Designing an Antibody Against a 4'-Phosphopantetheinyl Transferase

Our starting design is an antibody Fv set against a largely helical face of a 4'-phosphopantetheinyl transferase superfamily protein from Myxococcota. Every structure here is a model, and every effect on binding is an estimate that no experiment has tested.

The target: MSLAGVGGLGLDVVGLSRFERLLARSPAFAERYFTPQERHRCRAAARPSDAFATTFAVKEAWLKALGVGVLDGIALEELDVVLDRHHATIHTAGGAAARQGARVSMAAWARDHERAWAVVVLV

The starting design: VH: EVQLVESGAEVKKPGSSVKVSCKASGGTYRYYDDTWVRQAPGQGLEWVGGFIPELGEANYAQKFQGRVTITADESTSTAYMELTSLTSEDTAVYYCARELDDADTLDVPWGQGTLVTVSS VL: DIQLTQSPSSLSASVGDRVTITCQASQDVYKSLNWYQQKPGKAPNLLIYDADRLQTGVPSRFRGSGSGTDFTFTISSLQPEDIATYYCQQNLRYPFTFGQGTRLEIK

The predicted pose of the binder on its target:
């Protein structure tokens, strides 16, 4: 008997008002933690700060699914997240790709007027 | 519950400097920003500057740029504000405040205030 | 810089009255507007954050509303202990700014 298992699971929540303030107070935050492509897509969204917050929640959930943090040498720029309806596609590069290995990420998100939620499963 | 305790009142001469400390106790937060606000006698609240520990960034109101330095020492949970080239117009109560920003709530504890008197 | 203009600058009301204070921002601050109460000789005390969210331990007679540039602070039934100066403050972006304050007195 083999035990089929989830290779990792991460969940994150981001406060929309807090994230809006962070972006407004420090333009460097967006440049540090988002790819140029993510910034372009988020700025074109109907509600840019919500798109940024949701993208960030997916990135944090991915880190949690791997059981790693920023201190483990992963730059969040090595993740490029594409939001779609209720799902997200996570493209990895460099060290992030190496840490994920052969596993495949599956991501979903939801948002209300206060928060963005994300879950990432590695299989 | 976070409490902020500031250093004691100071009397200064014009042209000197002052450094006010603000020690935090009673909690640990993942995200917080330190802010400094002053209030001259009978006047309103005026933001002096702030510090974002996560980014290592200090930001100052334009009128204080070049005269103020805000720093923090995480090992002692203490923030500092130093203001130089004092004039009588700098006589005020100086408050530290800490914006404690969780996903669900915002809390902003304030220090008790430090009176700085600049006598000419 | 984002300027905040409070109205009125002072007001006098009786215990039990409804009190309304407004704050207008020169730029969109979304929901990032706080209301503070300051009693003489004391530090400001946060009552309302994110325009309409009541801080823990603050009596429910205090209420905030608004978004964008126009904000309202209301005390539904004024109590004697509500004598204070009230400030709005935007915490969206630096420099943080405060309204000029509204001094509230009991008749």
């Amino acid at each position: 008997m083999s035990l089929a298992g989830v290779g990792g699971l991460g969940l994150d929540v981001v406060g929309l008002s807090r994230f809006e303030r962070l972006l407004a107070r420090s333009p460097a935050f967006a440049e540090r933690y988002f790819t140029p492509q993510e910034r372009h897509r988020c700025r074109a969204a109907a509600r840019p700060s919500d798109a940024f917050a949701t993208t960030f929640a997916v990135k944090e959930a991915w880190l949690k699914a791997l059981g790693v943090g920023v201190l483990d040498g992963i730059a969040l720029e090595e993740l490029d997240v594409v939001l779609d309806r209720h799902h997200a596609t996570i493209h990895t590069a460099g060290g992030a790709a190496a840490r994920q290995g052969a596993r495949v990420s599956m991501a979903a998100w939801a948002r209300d007027h206060e928060r963005a939620w994300a879950v990432v499963v590695l299989v | 519950e976070v409490q902020l305790v500031e250093s004691g009142a100071e009397v200064k001469k014009p042209g000197s400097s002052v450094k006010v400390s603000c020690k935090a106790s009673g909690g640990t937060y993942r995200y917080y920003d330190d802010t400094w606000v002053r209030q001259a006698p009978g006047q309103g609240l005026e933001w002096v500057g702030g510090f974002i520990p996560e980014l290592g960034e200090a930001n100052y109101a334009q009128k204080f740029q070049g005269r103020v330095t805000i720093t923090a020492d995480e090992s002692t949970s203490t923030a500092y504000m130093e203001l130089t080239s004092l004039t009588s117009e700098d006589t005020a109560v100086y408050y530290c405040a800490r914006e404690l920003d969780d996903a669900d709530t915002l809390d902003v504890p304030w220090g008790q205030g430090t009176l700085v008197t600049v006598s000419s | 810089d984002i300027q905040l203009t409070q109205s009125p600058s002072s007001l006098s009301a009786s215990v039990g009255d409804r009190v309304t204070i407004t704050c207008q921002a020169s730029q969109d601050v979304y929901k990032s507007l706080n209301w503070y109460q300051q009693k003489p000789g004391k530090a400001p005390n946060l009552l309302i954050y994110d325009a309409d969210r009541l801080q823990t331990g603050v009596p429910s007679r205090f209420r905030g509303s608004g978004s964008g540039t126009d904000f309202t602070f209301t005390i539904s039934s004024l109590q004697p202990e509500d004598i204070a100066t009230y400030y709005c403050q935007q915490n969206l972006r630096y420099p943080f700014t405060f309204g000029q304050g509204t001094r509230l007195e009991i008749k």

HC and LC mark the binder's heavy and light chains, each numbered sequentially. The target presents a row of arginines, met largely by acids: HC D33 and HC E99 pair with its R25, HC D101 and LC D50 with its R21, and HC D104 with its R115. The light chain's third loop lies across target E20, R21, A24 and R25, while HC L55 rests on target F29. Each mutant is built on, and compared with, the best design so far, which we call the baseline.

What is your verdict on LC Y30H: a help, a hindrance, or neither? A help, by prediction. The tyrosine, in the first light-chain loop, simply lies against target E20. Histidine keeps that contact and adds a hydrogen bond, so its ring probably offers the carboxylate a better-placed donor. This mutant becomes the baseline.

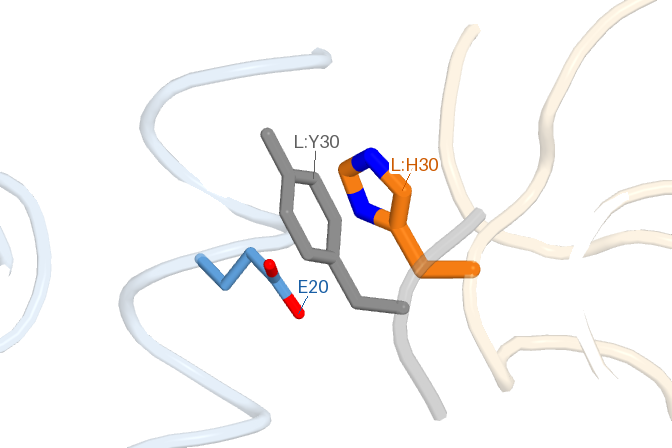
LC Y30H beside target E20, with the old side chain gray, the new one orange and the target's residues blue. Dashes in these pictures mark polar contacts in a single prediction; the text counts only contacts that most of the models share.

What do LC H30Y and LC L92W together do to binding? They are predicted to impair it severely. Histidine's bond to target E20 and leucine's fit against E20, R21 and A24 give way to a complex that cannot be modeled reliably. Restoring the tyrosine leaves us with the starting design plus L92W, so suspicion falls on the tryptophan, perhaps too bulky for this spot.

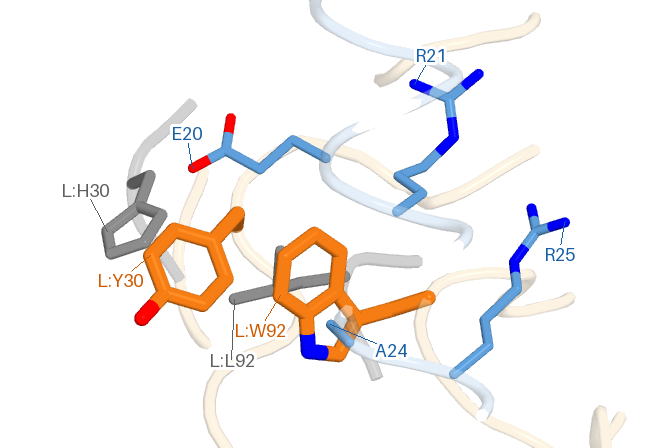
LC L92W and LC H30Y, with target E20, R21, A24 and R25.

How does a mutant with LC Y94R and LC F96Y bind compared with the baseline? Far more weakly, the model predicts. Both original rings lie against target R25, whereas the mutant finds no dependable placement. An arginine beside R25 could repel it, and a new hydroxyl could crowd it, but we cannot separate the two effects.

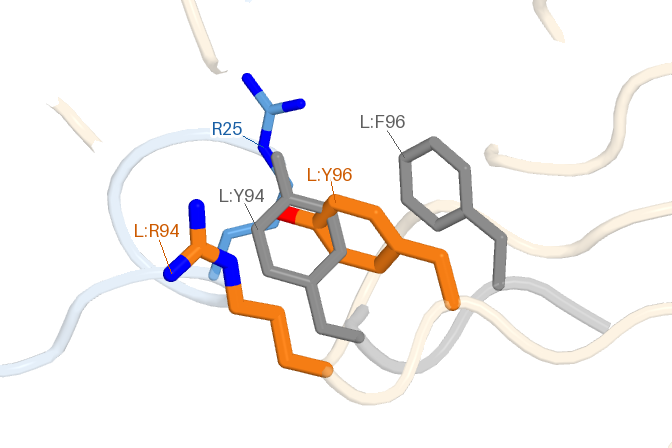
LC F96Y and LC Y94R, with target R25.

Would you call LC N91D a help, a hindrance, or neither? A predicted hindrance. Aspartate keeps asparagine's backbone hydrogen bond to target R25 and adds salt bridges to R21 and R25. Nearby, HC E99 gains a bridge to R21, and HC Y32 replaces HC Y31 and HC D101 against target R18. The contacts give no clear reason for the loss, though stripping water from another acid may cost more than its bridges repay.

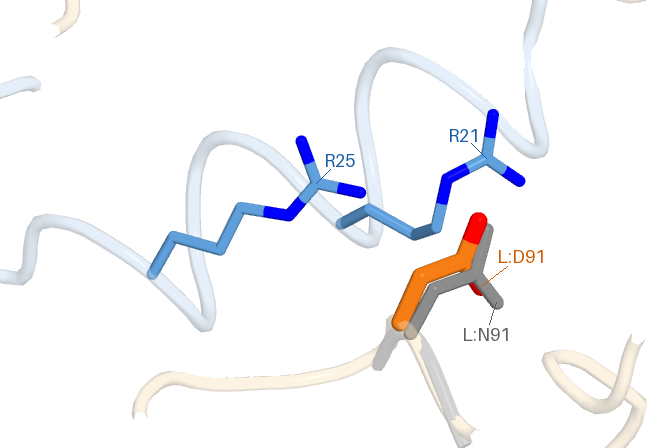
LC N91D, with target R21 and R25.

What does LC L92F do to binding? It impairs predicted binding. Leucine touches target E20, R21 and A24, while phenylalanine keeps E20 and A24 but loses R21. A flat, rigid ring seems to follow this helix surface less well than leucine's branched tip.

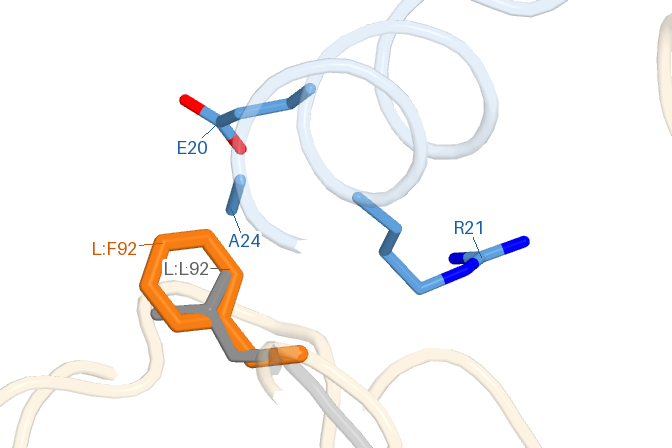
LC L92F, with target E20, R21 and A24.

How does the LC S32T mutant compare with the baseline? It is expected to bind more weakly. Serine and threonine both sit against target R21, but HC Y31 now leaves target R18, and HC D33 gains a salt bridge there. The extra methyl group may nudge the interface out of its preferred arrangement.

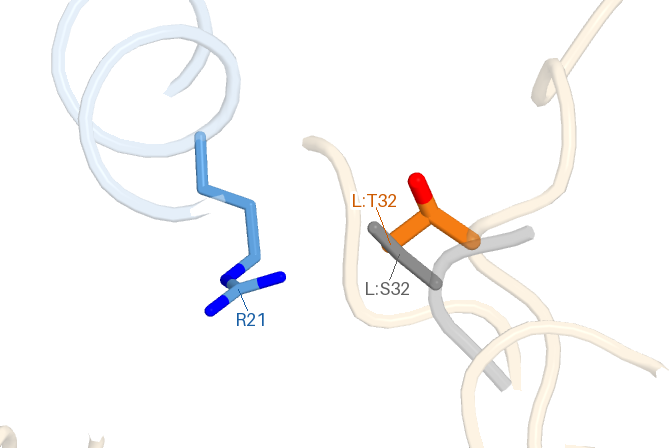
LC S32T beside target R21.

What is your verdict on HC E54M with LC F96L? A help, according to the model. In the second heavy-chain loop, position 54 trades a salt bridge with target R18 for contact with target F29 and Y33, plus a backbone hydrogen bond to Y33. Flexible, nonpolar methionine is a natural partner for such rings. The smaller LC L96 only grazes target R25, while LC N91 settles against R21. We cannot divide the credit, and both mutations enter the baseline.

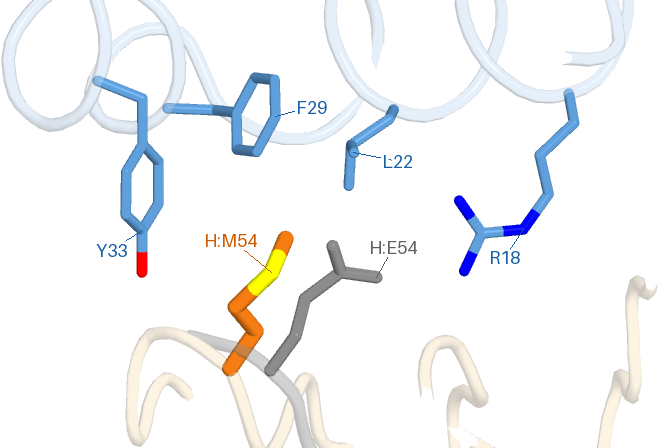
HC E54M, with target R18, L22, F29 and Y33.

What does HC L106Y do to binding? It enhances it, by prediction. Leucine and tyrosine alike only brush target R21, so the contacts do not explain the gain. The ring might help support the third heavy-chain loop, where it sits. We carry it forward.

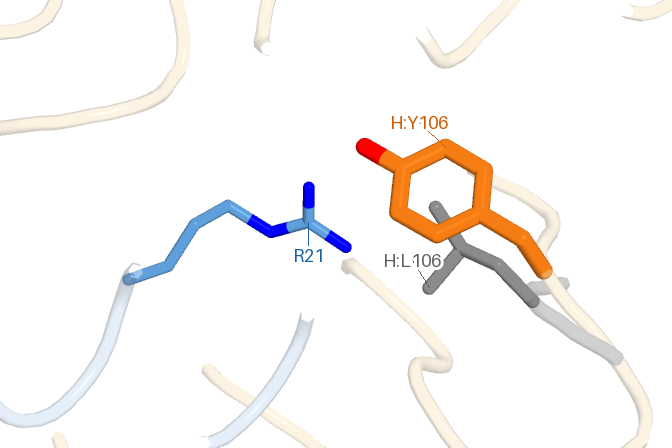
HC L106Y near target R21.

How does a mutant with HC D102T and LC N91D compare with the baseline? Its predicted binding is weaker. Neither residue at HC 102 holds a lasting contact with the target. LC D91 keeps the backbone bond to target R25 and forms a salt bridge with R21, and LC D50 gains a hydrogen bond to target S17. HC Y31 again leaves target R18. This echoes N91D alone, although D102T may contribute.

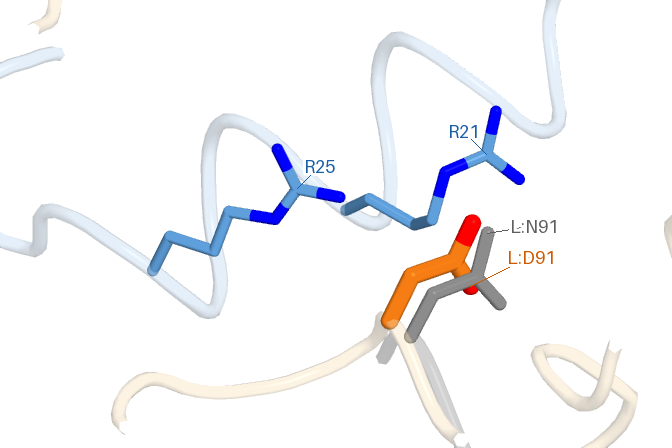
LC N91D, with target R21 and R25.

Are HC D33S and LC L92V a help, a hindrance, or neither? A major hindrance, in the model. Serine gives up aspartate's salt bridges to target R18 and R25. Valine only skims target R21, A24 and R25, where leucine sat firmly on the helix, and HC M54 also loses contact with target F56. Both new side chains are probably short of reach, and either could account for the drop.

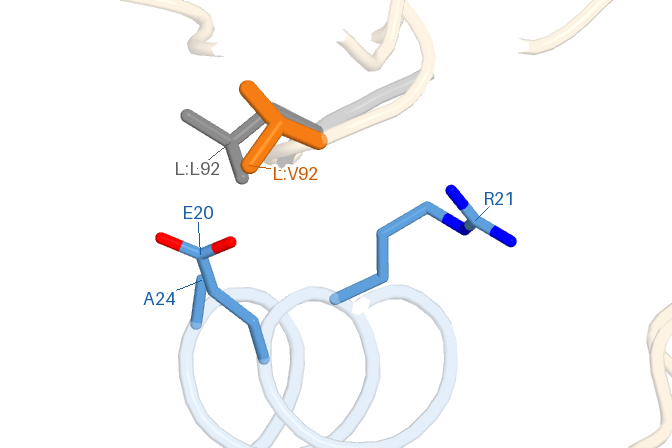
LC L92V, with target E20, R21 and A24.

What do HC Y106Q and LC Y94W do to binding? They are predicted to impair it. Glutamine loses tyrosine's faint touch on target R21, while tryptophan preserves the contact with R25. Elsewhere HC Y32 gains target R18 and L22, and HC L55 gains A28, but HC Y31 slips off R18 and LC H30 stops resting on E20. Removing the helpful HC Y106 is a plausible cause, though the larger ring may also shift the fit.

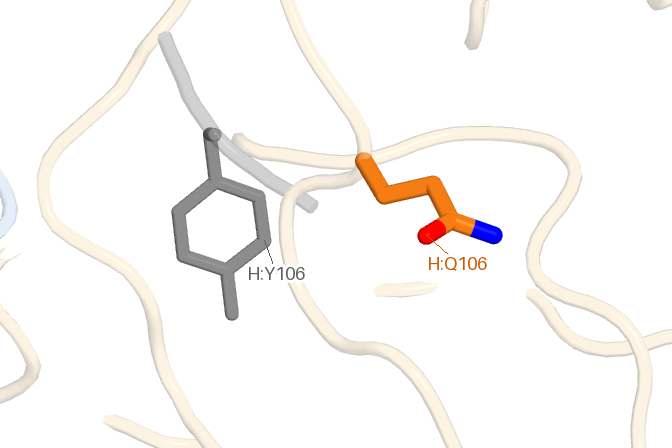
HC Y106Q, with the old binder laid onto the new pose and no target residue close enough to draw.

How does the HC D33Y mutant bind compared with the baseline? About equally well, by prediction. The salt bridges to target R18 and R25 disappear, and the tyrosine lies against target L22 and R25 instead. Arginine has a flat head and a greasy stem, so a ring can plausibly make up for the lost charge pairing. The baseline keeps its aspartate.

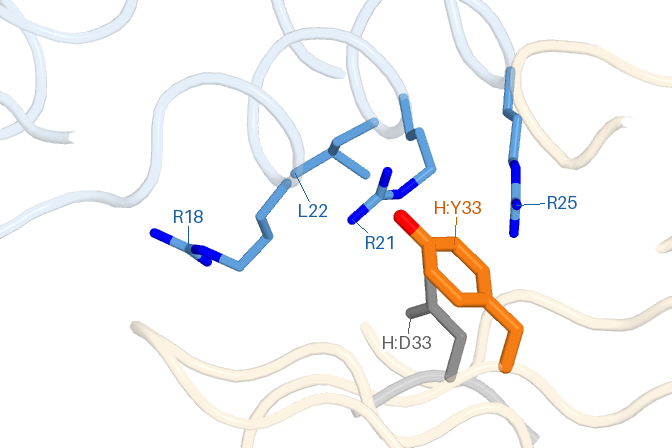
HC D33Y, with target R18, R21, L22 and R25.

What is your verdict on LC D50Y? Neither a help nor a hindrance, the model suggests. This residue in the second light-chain loop exchanges its salt bridge with target R21 for contact with target S17. The new contact may offset the loss, or the bridge may be worth little while HC D101 also serves R21. We keep the baseline.

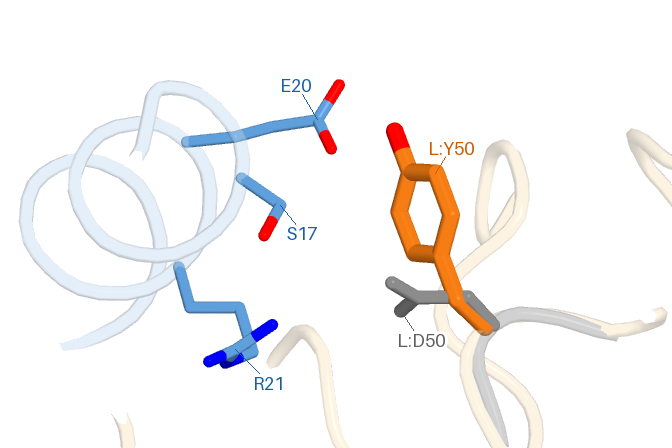
LC D50Y, with target S17, E20 and R21.

What does HC D101A do to binding? It leaves predicted binding essentially unchanged. Alanine still touches target R18 but cannot form aspartate's salt bridge with R21, and HC Y106 now lies against that arginine. With the ring there and LC D50 still present, this charge appears dispensable. The baseline stands.

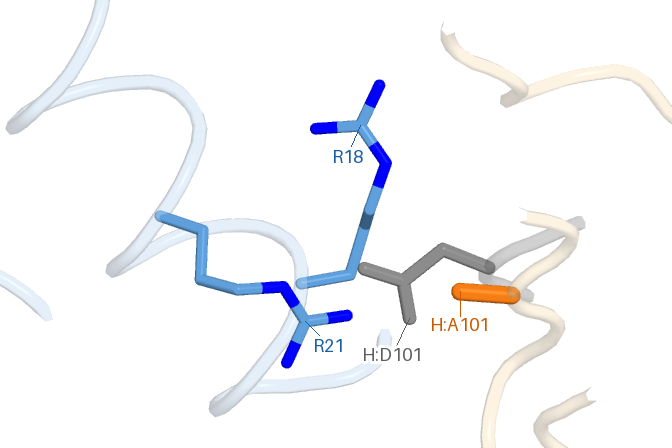
HC D101A, with target R18 and R21.

How does a mutant with HC I52S and LC R93L compare with the baseline? It is expected to bind more weakly. LC position 93 touches target A24 either way. Serine loses isoleucine's light contact with target L22 and S26, and the neighboring HC M54 and HC L55 no longer rest on target Y33. Isoleucine may brace that loop, but this pairing cannot establish it.

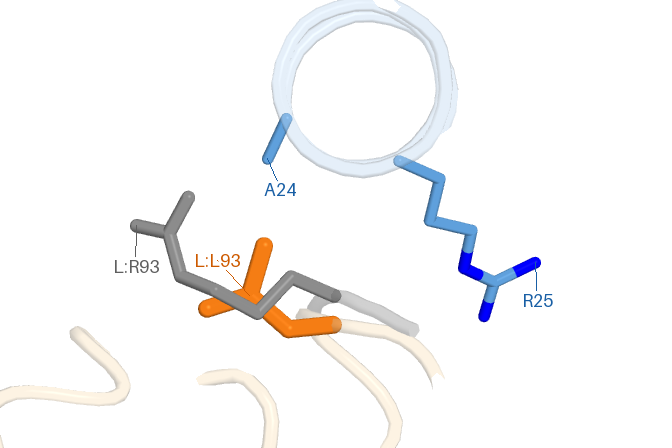
LC R93L, with target A24 and R25.

Would you call HC P53Q with HC D107E a help, a hindrance, or neither? A predicted help. Neither position stays in touch with the target, before or after. Yet HC Y31 gains a hydrogen bond to target E60, and HC L55 gains contact with target A28. The effect looks indirect, perhaps because removing proline lets the loop relax, though either mutation could be responsible. Both join the baseline.

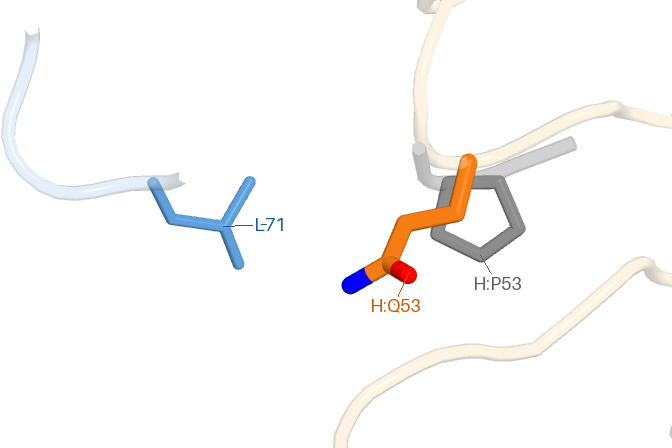
HC P53Q, with target L71.

What do HC L55V and LC N91D do to binding? Together they leave it about the same, by prediction. Valine keeps target F29 but loses leucine's contacts with A28 and R32, while HC I52 gains target R25. LC D91 touches R21 and bonds to R25 through the backbone, just as asparagine does, this time without a salt bridge. Opposing effects could be hidden here, and neither mutation is kept.

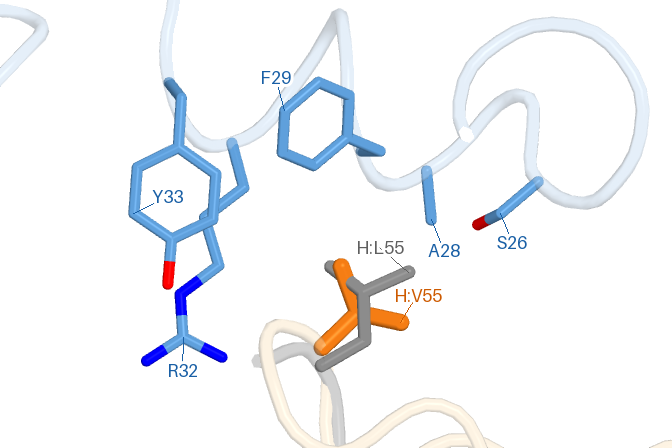
HC L55V, with target S26, A28, F29, R32 and Y33.

The best design overall therefore carries HC P53Q, E54M, L106Y and D107E, with LC Y30H and F96L. Its modeled interface is a confident one, and it is predicted to bind far better than the starting design.

The final design: VH: EVQLVESGAEVKKPGSSVKVSCKASGGTYRYYDDTWVRQAPGQGLEWVGGFIQMLGEANYAQKFQGRVTITADESTSTAYMELTSLTSEDTAVYYCARELDDADTYEVPWGQGTLVTVSS VL: DIQLTQSPSSLSASVGDRVTITCQASQDVHKSLNWYQQKPGKAPNLLIYDADRLQTGVPSRFRGSGSGTDFTFTISSLQPEDIATYYCQQNLRYPLTFGQGTRLEIK

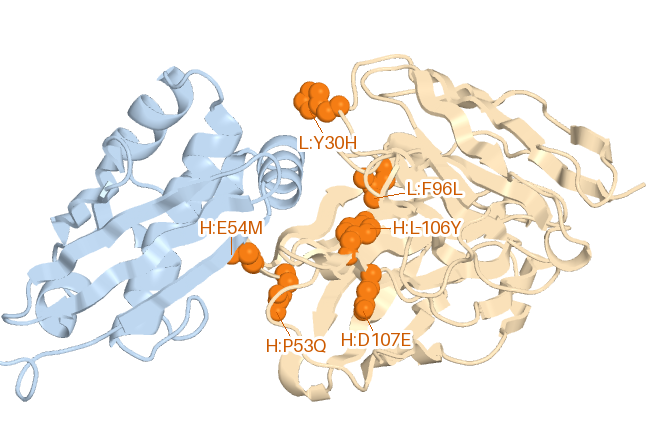
The whole final complex, with the target pale blue, the binder pale orange and the side chains that differ from the start as orange spheres.

So what does this target want from a binder? The predictions favor a close fit along its helix from E20 to R25, with histidine at LC 30 to bond with E20, a small serine at LC 32, neutral asparagine at LC 91 and leucine at LC 92. The best design also keeps LC Y94 against target R25 and covers the aromatic patch of target F29, Y33 and F56 with nonpolar side chains, HC M54 touching all of it and HC L55 sharing F29. Tyrosine is favored at HC 106, for reasons the contacts leave open.

Charge pairs complete the modeled interface: HC D33 and HC E99 with target R25, HC D104 with R115, HC R30 with D12 and E60, and LC R53 with E114. Not every bridge is needed, since tyrosine serves about as well at HC 33 or LC 50, and alanine at HC 101, each tried separately.

The predictions argue against aromatic bulk at LC 92, threonine at LC 32, shrinking HC 33 and LC 92 together, and combining arginine at LC 94 with tyrosine at LC 96. They also give no reward for another acid at LC 91. On this arginine-rich surface, they favor side chains that fit over the simple addition of opposite charge.